# Refining a minibinder against a histidine phosphatase family protein

The target is a histidine phosphatase family protein from Pseudomonadota, and the sequence used here may represent a single domain.

Target sequence: MLRKIILLRHAKSSWEDPSLRDFDRPLSKRGMKDTKLIKVHITSLVKEVDEIYSSPSIRTSQTINELVPAFSHVNYLASLYLGDISIVLSLLGSIQTRIKTVMIVGHNPCIQEMMEIIWQKPVEKFPTCAVAVFSLQIGRSKTDKLIGNLEKFIKPSDFK

Starting minibinder, 68 residues: QSLPGLDDEASRRLFEAAVDAFNAFQRGEMSAEELRERLAELRRENPEQMEEFNESGFRFFEEKAAKV

The predicted pose of the binder on its target:
Amino acid sequence: MLRKIILLRHAKSSWEDPSLRDFDRPLSKRGMKDTKLIKVHITSLVKEVDEIYSSPSIRTSQTINELVPAFSHVNYLASLYLGDISIVLSLLGSIQTRIKTVMIVGHNPCIQEMMEIIWQKPVEKFPTCAVAVFSLQIGRSKTDKLIGNLEKFIKPSDFK
Amino acid sequence: QSLPGLDDEASRRLFEAAVDAFNAFQRGEMSAEELRERLAELRRENPEQMEEFNESGFRFFEEKAAKV
């Protein structure tokens, strides 16, 4: 049964090469530095992850490679790139009962909106490379099973 | 904000089909060769929807399958 949701927004991407399509934009040098700051603070957390659901893009893939390098099996969701949050939430609502901890990797505004829905509180900013960790409440109704308590919300600015 | 090359339903459906095929490959429901054939079929059947974004997305999945 799903008990933990980890929301990750990709690290800062580069605008240095204007010929690249949006899908192909890589992490910037700052983005790479931010992943190194965050990585040391999520070492134990990433060991708990049963499944990763990610937007299919270069910047999300590179962020995963930096933060979760041992995790080779990523489930891609077109809706995380397209920003269709209702489809993402529906998938989480029907996830296999053997799955306890999922990581969701995507873009704003989708990731920030997911945080607001799970937390039931407004979120002022979900910066790049930030990680939000939610524990889901046990015994909630089927309609409330994605409501949780924020246990950790870390961002690169916390360590600069 | 809308994504270039994904402004219409046909282009979005094509992207979703490619993602579904890749996920099926990762689940072991098709081989890397079968995935490449499926992606090639989708390209042939939808030439008008293979603009800017979908070309990048298909290449992304093709490259990941090649590393298996």
């Amino acid at each position: 049964m799903l008990r933990k949701i980890i929301l990750l927004r990709h690290a800062k991407s580069s605008w240095e090469d204007p010929s690249l399509r949006d899908f192909d934009r890589p992490l910037s040098k700052r983005g790479m530095k931010d992943t190194k700051l965050i990585k040391v603070h999520i070492t134990s957390l990433v060991k708990e992850v049963d499944e990763i659901y990610s937007s299919p893009s270069i910047r999300t893939s590179q962020t995963i490679n930096e933060l979760v390098p041992a995790f080779s099996h990523v489930n891609y969701l077109a809706s995380l790139y397209l920003g269709d949050i209702s489809i993402v939430l529906s998938l989480l609502g029907s996830i296999q009962t053997r799955i306890k901890t999922v990581m969701i990797v995507g873009h704003n505004p989708c990731i920030q909106e997911m945080m607001e829905i799970i937390w039931q509180k407004p979120v002022e900013k979900f910066p790049t490379c930030a990680v939000a960790v939610f524990s889901l409440q046990i015994g909630r109704s089927k309609t409330d099973k994605l409501i949780g308590n924020l246990e950790k919300f870390i961002k690169p600015s916390d360590f600069k | 904000q809308s994504l270039p090359g994904l402004d219409d339903e046909a282009s979005r459906r094509l992207f979703e089909a490619a993602v579904d095929a890749f996920n099926a490959f990762q689940r072991g429901e098709m081989s890397a060769e079968e995935l490449r054939e499926r992606l090639a079929e989708l390209r042939r059947e939808n030439p008008e929807q293979m603009e800017e974004f979908n070309e990048s997305g298909f290449r992304f999945f093709e490259e990941k399958a090649a590393k298996v």

The target site spans helices and loops, with nonpolar F23, P56, I58, A78 and L82, aromatic Y76 and Y81, and charged R21 and D24. All structures and outcomes are computed, so every verdict on binding is a prediction rather than a measurement. Each trial mutates the parent, meaning the best binder so far.

## Trial 1: M30L and K64L

Problem: Binder K64, in helix 3, hydrogen-bonds to target S61 and rests against Y76, while loop residue M30 has no lasting target contact. What happens when both become leucine?

Solution: The pair is expected to help and is carried forward. L64 keeps the contact with target Y76 and gives up the hydrogen bond. A nonpolar side chain may be enough beside that ring, though neither mutation is tested alone.

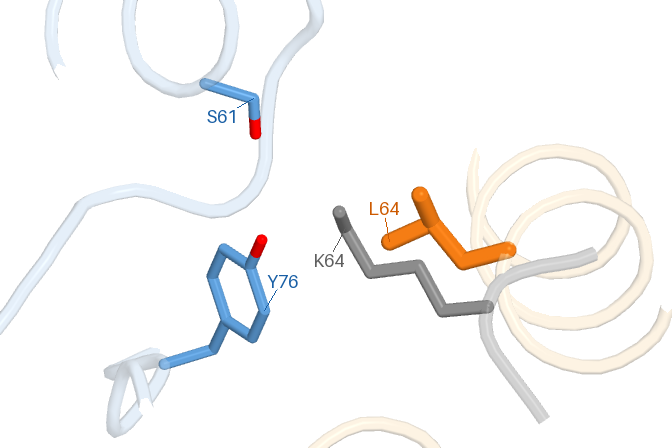
K64L beside target S61 and Y76, with the old side chain gray, the new one orange and target residues blue. Throughout, dashed lines are the polar contacts of just the one model drawn; some don't hold up in repeat predictions, and the text doesn't count them.

## Trial 2: R12K, F15L and N23Q

Problem: In binder helix 1, R12 touches target L82 and forms a salt bridge with D84. Binder F15 meets target F23, A78 and L82, and binder N23 hydrogen-bonds to the target's Y76 backbone. How do chemically similar replacements fare?

Solution: They are predicted to be strongly deleterious, and the parent stays. No reliable pose emerges. Losing the ring or changing the reach of the polar groups could be responsible.

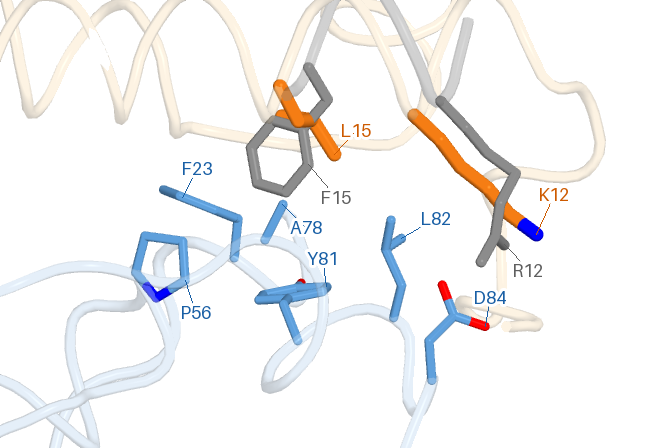
F15L and R12K, laid onto the parent's pose, near target F23, A78, L82 and D84.

## Trial 3: F60M

Problem: Binder F60, in helix 3, lies against target F23, P56, S57 and I58. What does methionine do here?

Solution: It is expected to hurt greatly and is dropped. The binder cannot be placed with confidence, suggesting that this patch needs a broad, rigid ring that a flexible chain cannot replace.

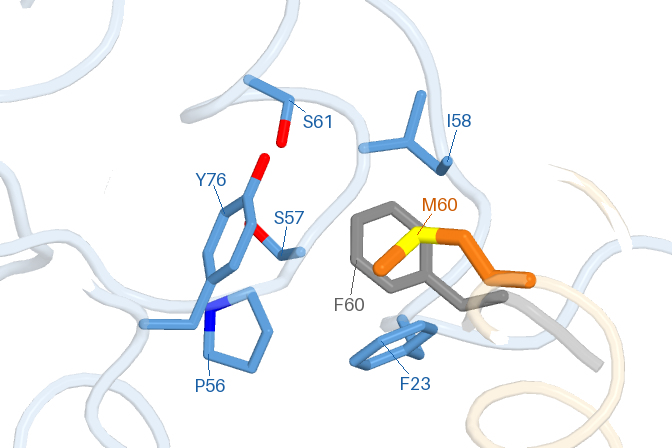
F60M among target F23, P56, S57, I58, S61 and Y76.

## Trial 4: L3F and F53Y

Problem: Binder loop residue L3 touches target Y81 and H107, and binder F53, in helix 3, also meets Y81. What follows from enlarging both?

Solution: The pair is predicted to be deleterious, so the parent stands. F3 keeps only target Y81, while Y53 leaves it and merely grazes target F23. The added bulk or the new hydroxyl may disturb the fit.

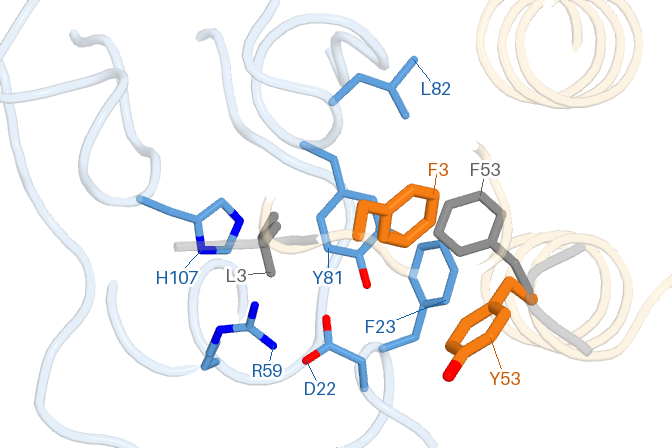
L3F and F53Y near target F23, Y81, L82 and H107.

## Trial 5: R59Q and E62L

Problem: In binder helix 3, R59 sits near the like charge of target R21, and E62 has no persistent target contact. How does removing both charges play out?

Solution: This is predicted to be beneficial and gives the new parent. Q59 brushes target R21, and L62 stays out of contact. Less repulsion in this pose may contribute, but so may an effect of leucine on the helix.

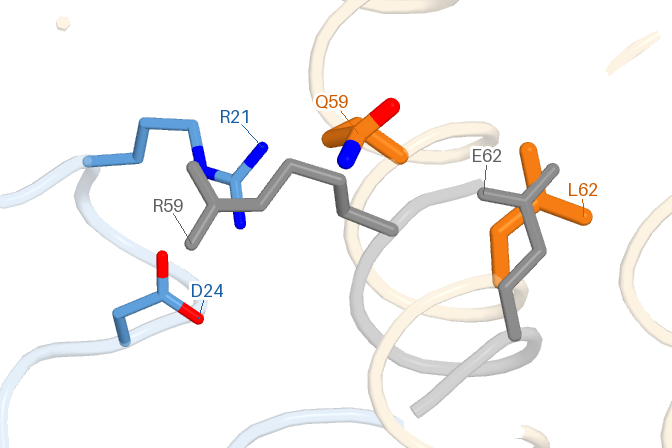
R59Q and E62L with target R21 and D24.

## Trial 6: V19T

Problem: Binder V19, in helix 1, nestles against target Y76, L77 and A78. Threonine has nearly the same shape but carries a hydroxyl. What is its effect?

Solution: The mutation is expected to hurt badly and is not kept. T19 retains the same neighbors, and contacts even appear elsewhere, so these do not explain the loss. A plausible cause is the cost of burying a hydroxyl where a methyl group fits.

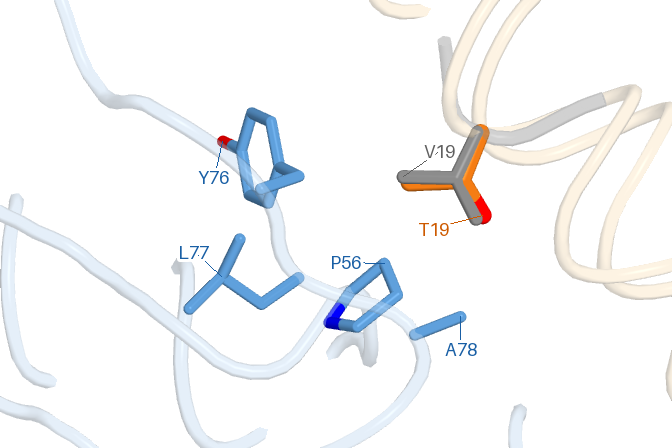
V19T beside target P56, Y76, L77 and A78.

## Trial 7: V19M, Q26N and Q59Y

Problem: Binder V19 contacts target Y76, L77 and A78. Further along helix 1, Q26 touches target Y76 and hydrogen-bonds with H73 and the V74 backbone, while binder Q59 skims target R21. How does resizing all three turn out?

Solution: The set is predicted to be highly deleterious, leaving the parent in place. There is no dependable pose to inspect. Methionine may crowd a small space, or asparagine may fall short of the target backbone.

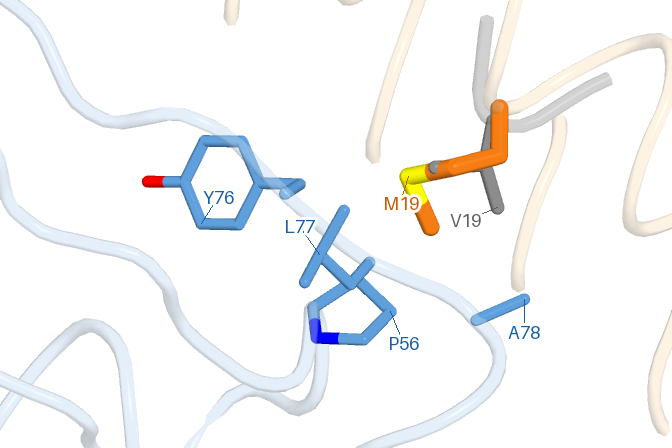
V19M with target P56, Y76, L77 and A78.

## Trial 8: G57V

Problem: Binder G57, in helix 3, only just reaches target F23. What comes of giving it a side chain?

Solution: Valine is expected to help and joins the parent. V57 sits against target F23, and binder F60 gains contact with target S61 and Y76. The added carbons probably fill a gap, and replacing glycine may also steady the helix.

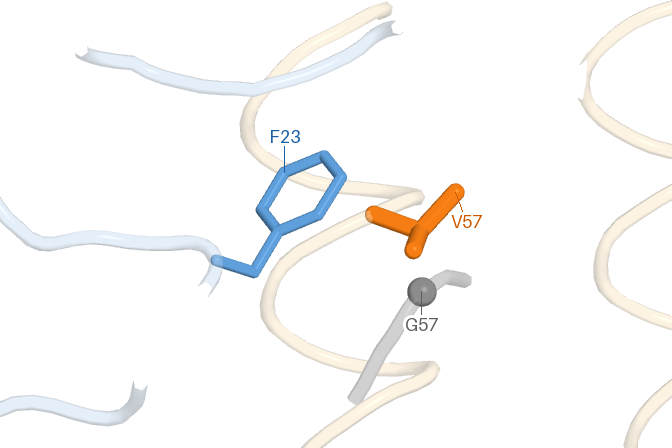
G57V beside target F23.

## Trial 9: V19E and E52P

Problem: Binder V19 now touches target Y76 and A78, while binder E52, in helix 3, leans on target R21. What do glutamate and proline bring?

Solution: Together they are expected to hurt severely and are discarded. The variant has no trustworthy pose. A buried charge at position 19 or a helix disturbed by proline could each account for this.

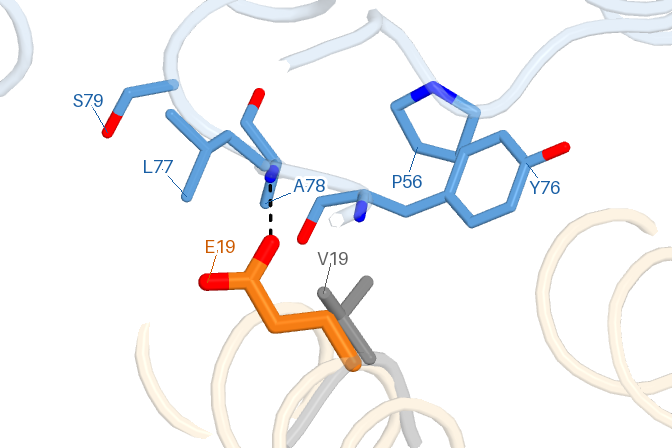
V19E near target P56, Y76, L77, A78 and S79.

## Trial 10: E41Q

Problem: Binder E41, in helix 2, makes no sustained target contact. Does its charge matter?

Solution: The mutation is predicted to be roughly neutral, and the parent is retained. Q41 also stays clear of the target, which probably explains the indifference.

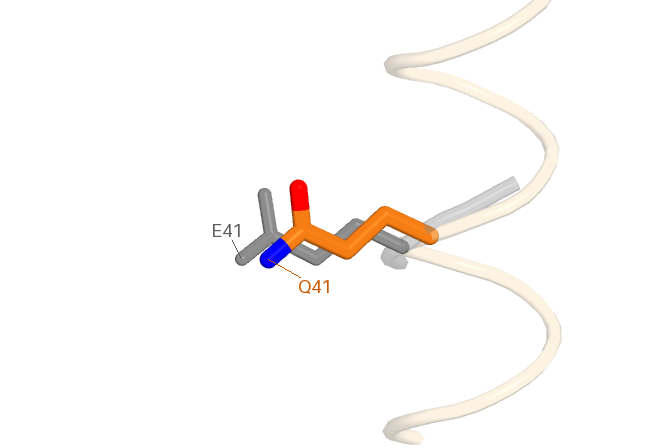
E41Q, with no target residue close enough to draw.

## Trial 11: F15M, S56E and F60H

Problem: Binder F15 meets target P56, A78, Y81 and L82. In binder helix 3, S56 touches target F23 and hydrogen-bonds to D24, while F60 spans target F23, P56, S57, I58, S61 and Y76. How does the interface respond to replacing them?

Solution: The combination is predicted to be strongly deleterious and is set aside. No credible pose results. The loss of the phenylalanines and a negative charge near target D24 are plausible causes that cannot be separated here.

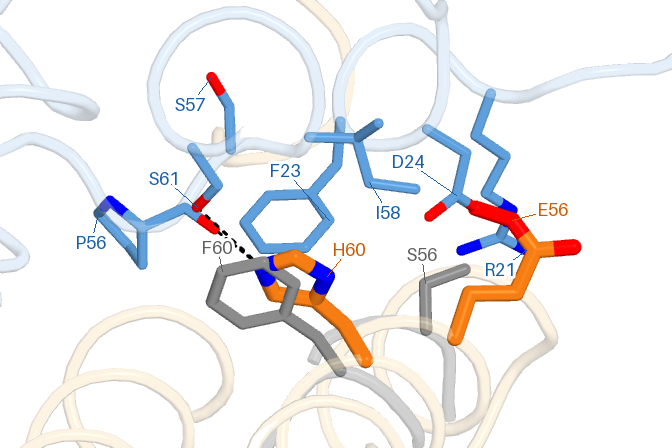
F60H and S56E near target R21, F23, D24, P56 and I58.

## Trial 12: E16Y, N23V and S56D

Problem: Binder E16, in helix 1, lightly touches target A78 and L82. Binder N23 hydrogen-bonds to the target's Y76 backbone, and binder S56 to target D24. What do these three mutations do?

Solution: They are expected to hurt greatly, so the parent remains. The binder's placement is uncertain, but chemistry suggests causes: valine's side chain cannot hydrogen-bond, and aspartate may repel target D24.

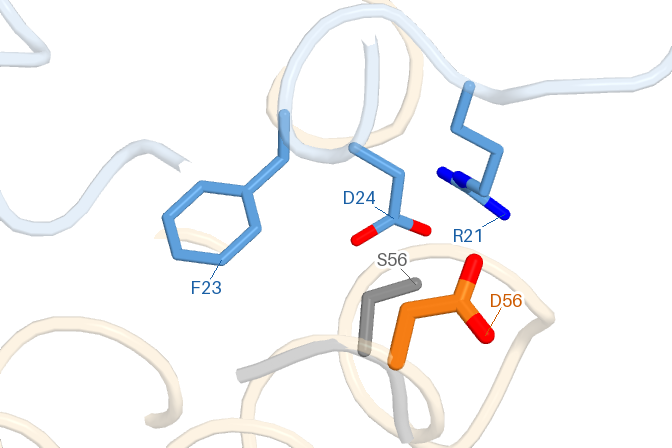
S56D beside target R21, F23 and D24.

## Trial 13: Q26E and F53S

Problem: Binder Q26 touches target H73 and hydrogen-bonds to the V74 backbone, while binder F53 contacts target F23 and Y81. What if one becomes acidic and the other small?

Solution: This pair is predicted to be deleterious and is not adopted. E26 loses the hydrogen bond and grazes target S72 and H73, while S53 scarcely reaches target Y81. Binder R12 also loses its salt bridge to target D84. These losses seem to outweigh the packing gained elsewhere.

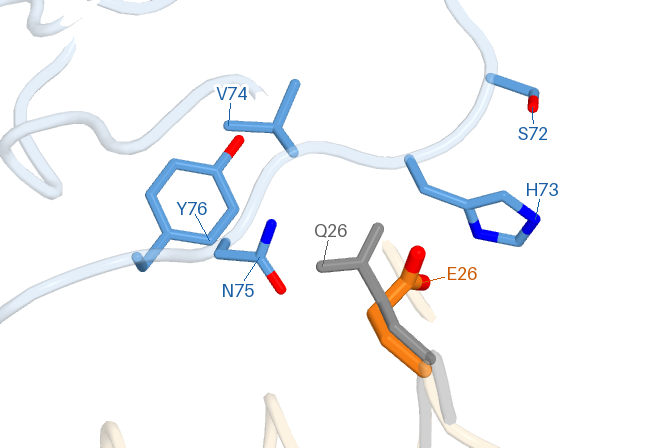
Q26E alongside target S72, H73, V74, N75 and Y76.

## Trial 14: E52D and S56Y

Problem: Binder E52 rests on target R21, and binder S56 touches target F23 while hydrogen-bonding to D24. How do a shorter acid and a larger hydroxyl-bearing residue compare?

Solution: They are expected to hurt badly, and the parent is unchanged. D52 gains a salt bridge with target R21, but Y56 lies against target D24 without the hydrogen bond or the F23 contact. Tyrosine may be too large here, although its effect is not isolated.

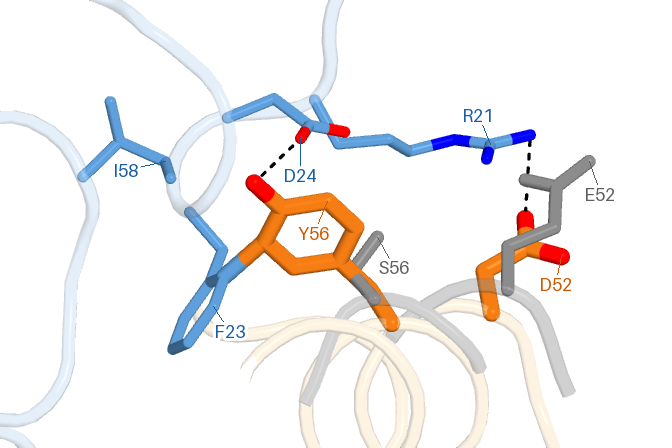
S56Y and E52D with target R21, F23, D24 and I58.

## Trial 15: R12V, E41Q and Q59R

Problem: Binder R12 touches target L82 and forms a salt bridge with D84, whereas binder E41 and Q59 have no stable target contact. What does this redistribution of charge do?

Solution: It is predicted to be beneficial, and all three mutations are kept. V12 only brushes target L82, Q41 remains out of contact, and the restored R59 forms a salt bridge with target D24. Since E41Q alone looks neutral, the gain probably involves R12V, Q59R or both. Arginine's value at position 59 may depend on whether it faces target R21 or D24.

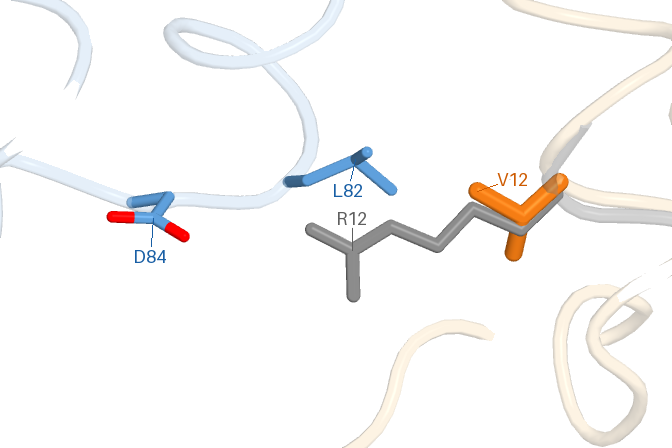
R12V near target L82 and D84.

## Trial 16: L3K

Problem: Binder loop residue L3 lies against target Y81. How does lysine fare there?

Solution: The change is predicted to be about neutral, so the parent stays. K3 touches target Y81 and H107 but approaches the positive charge of the target's own R59. The added contact and the repulsion may cancel.

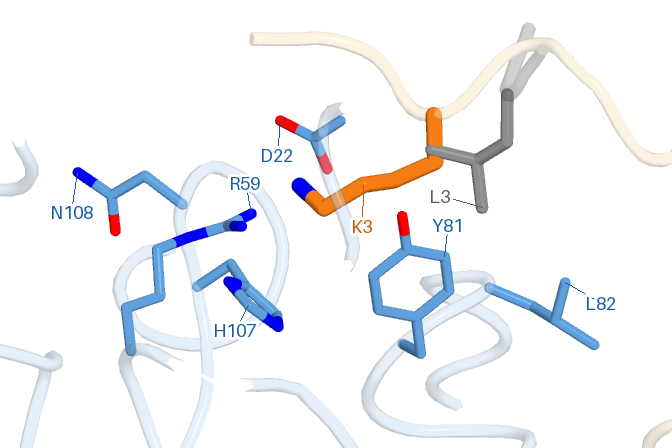
L3K near target R59, Y81 and H107.

## The resulting design

The best design comes from trial 15 and is predicted to be far better than the start. It carries R12V, M30L, E41Q, G57V, E62L and K64L.

Final sequence: QSLPGLDDEASVRLFEAAVDAFNAFQRGELSAEELRERLAQLRRENPEQMEEFNESVFRFFLELAAKV

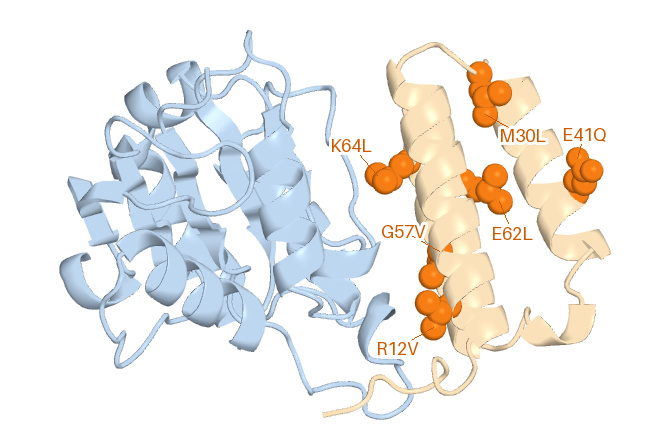
The final complex, with the target pale blue, the binder pale orange and side chains that differ from the start as orange spheres.

## What this target wants from a binder

The predictions favor a nonpolar face built from binder F15, V19, F53, V57 and F60, covering target F23, P56, Y76, A78, Y81 and L82. Single mutations give the clearest support for phenylalanine at 60 and compact, nonpolar valine at 19 and 57. Binder F22, F61 and L64 add packing around target Y76, though their individual contributions are untested.

Around this face, the favored designs keep the amides of binder N23 and Q26 bonded to the target backbone, and a small S56 bonded to target D24, which binder R59 can also engage. The evidence for these comes from combined mutations. Binder position 3 tolerates lysine, and position 41 glutamine.

The predictions argue against a polar side chain at binder position 19 or methionine at 60. Less directly, they disfavor shrinking F15 or F53, disrupting the hydrogen bonds to the target backbone, and placing an acidic or bulky residue at binder position 56.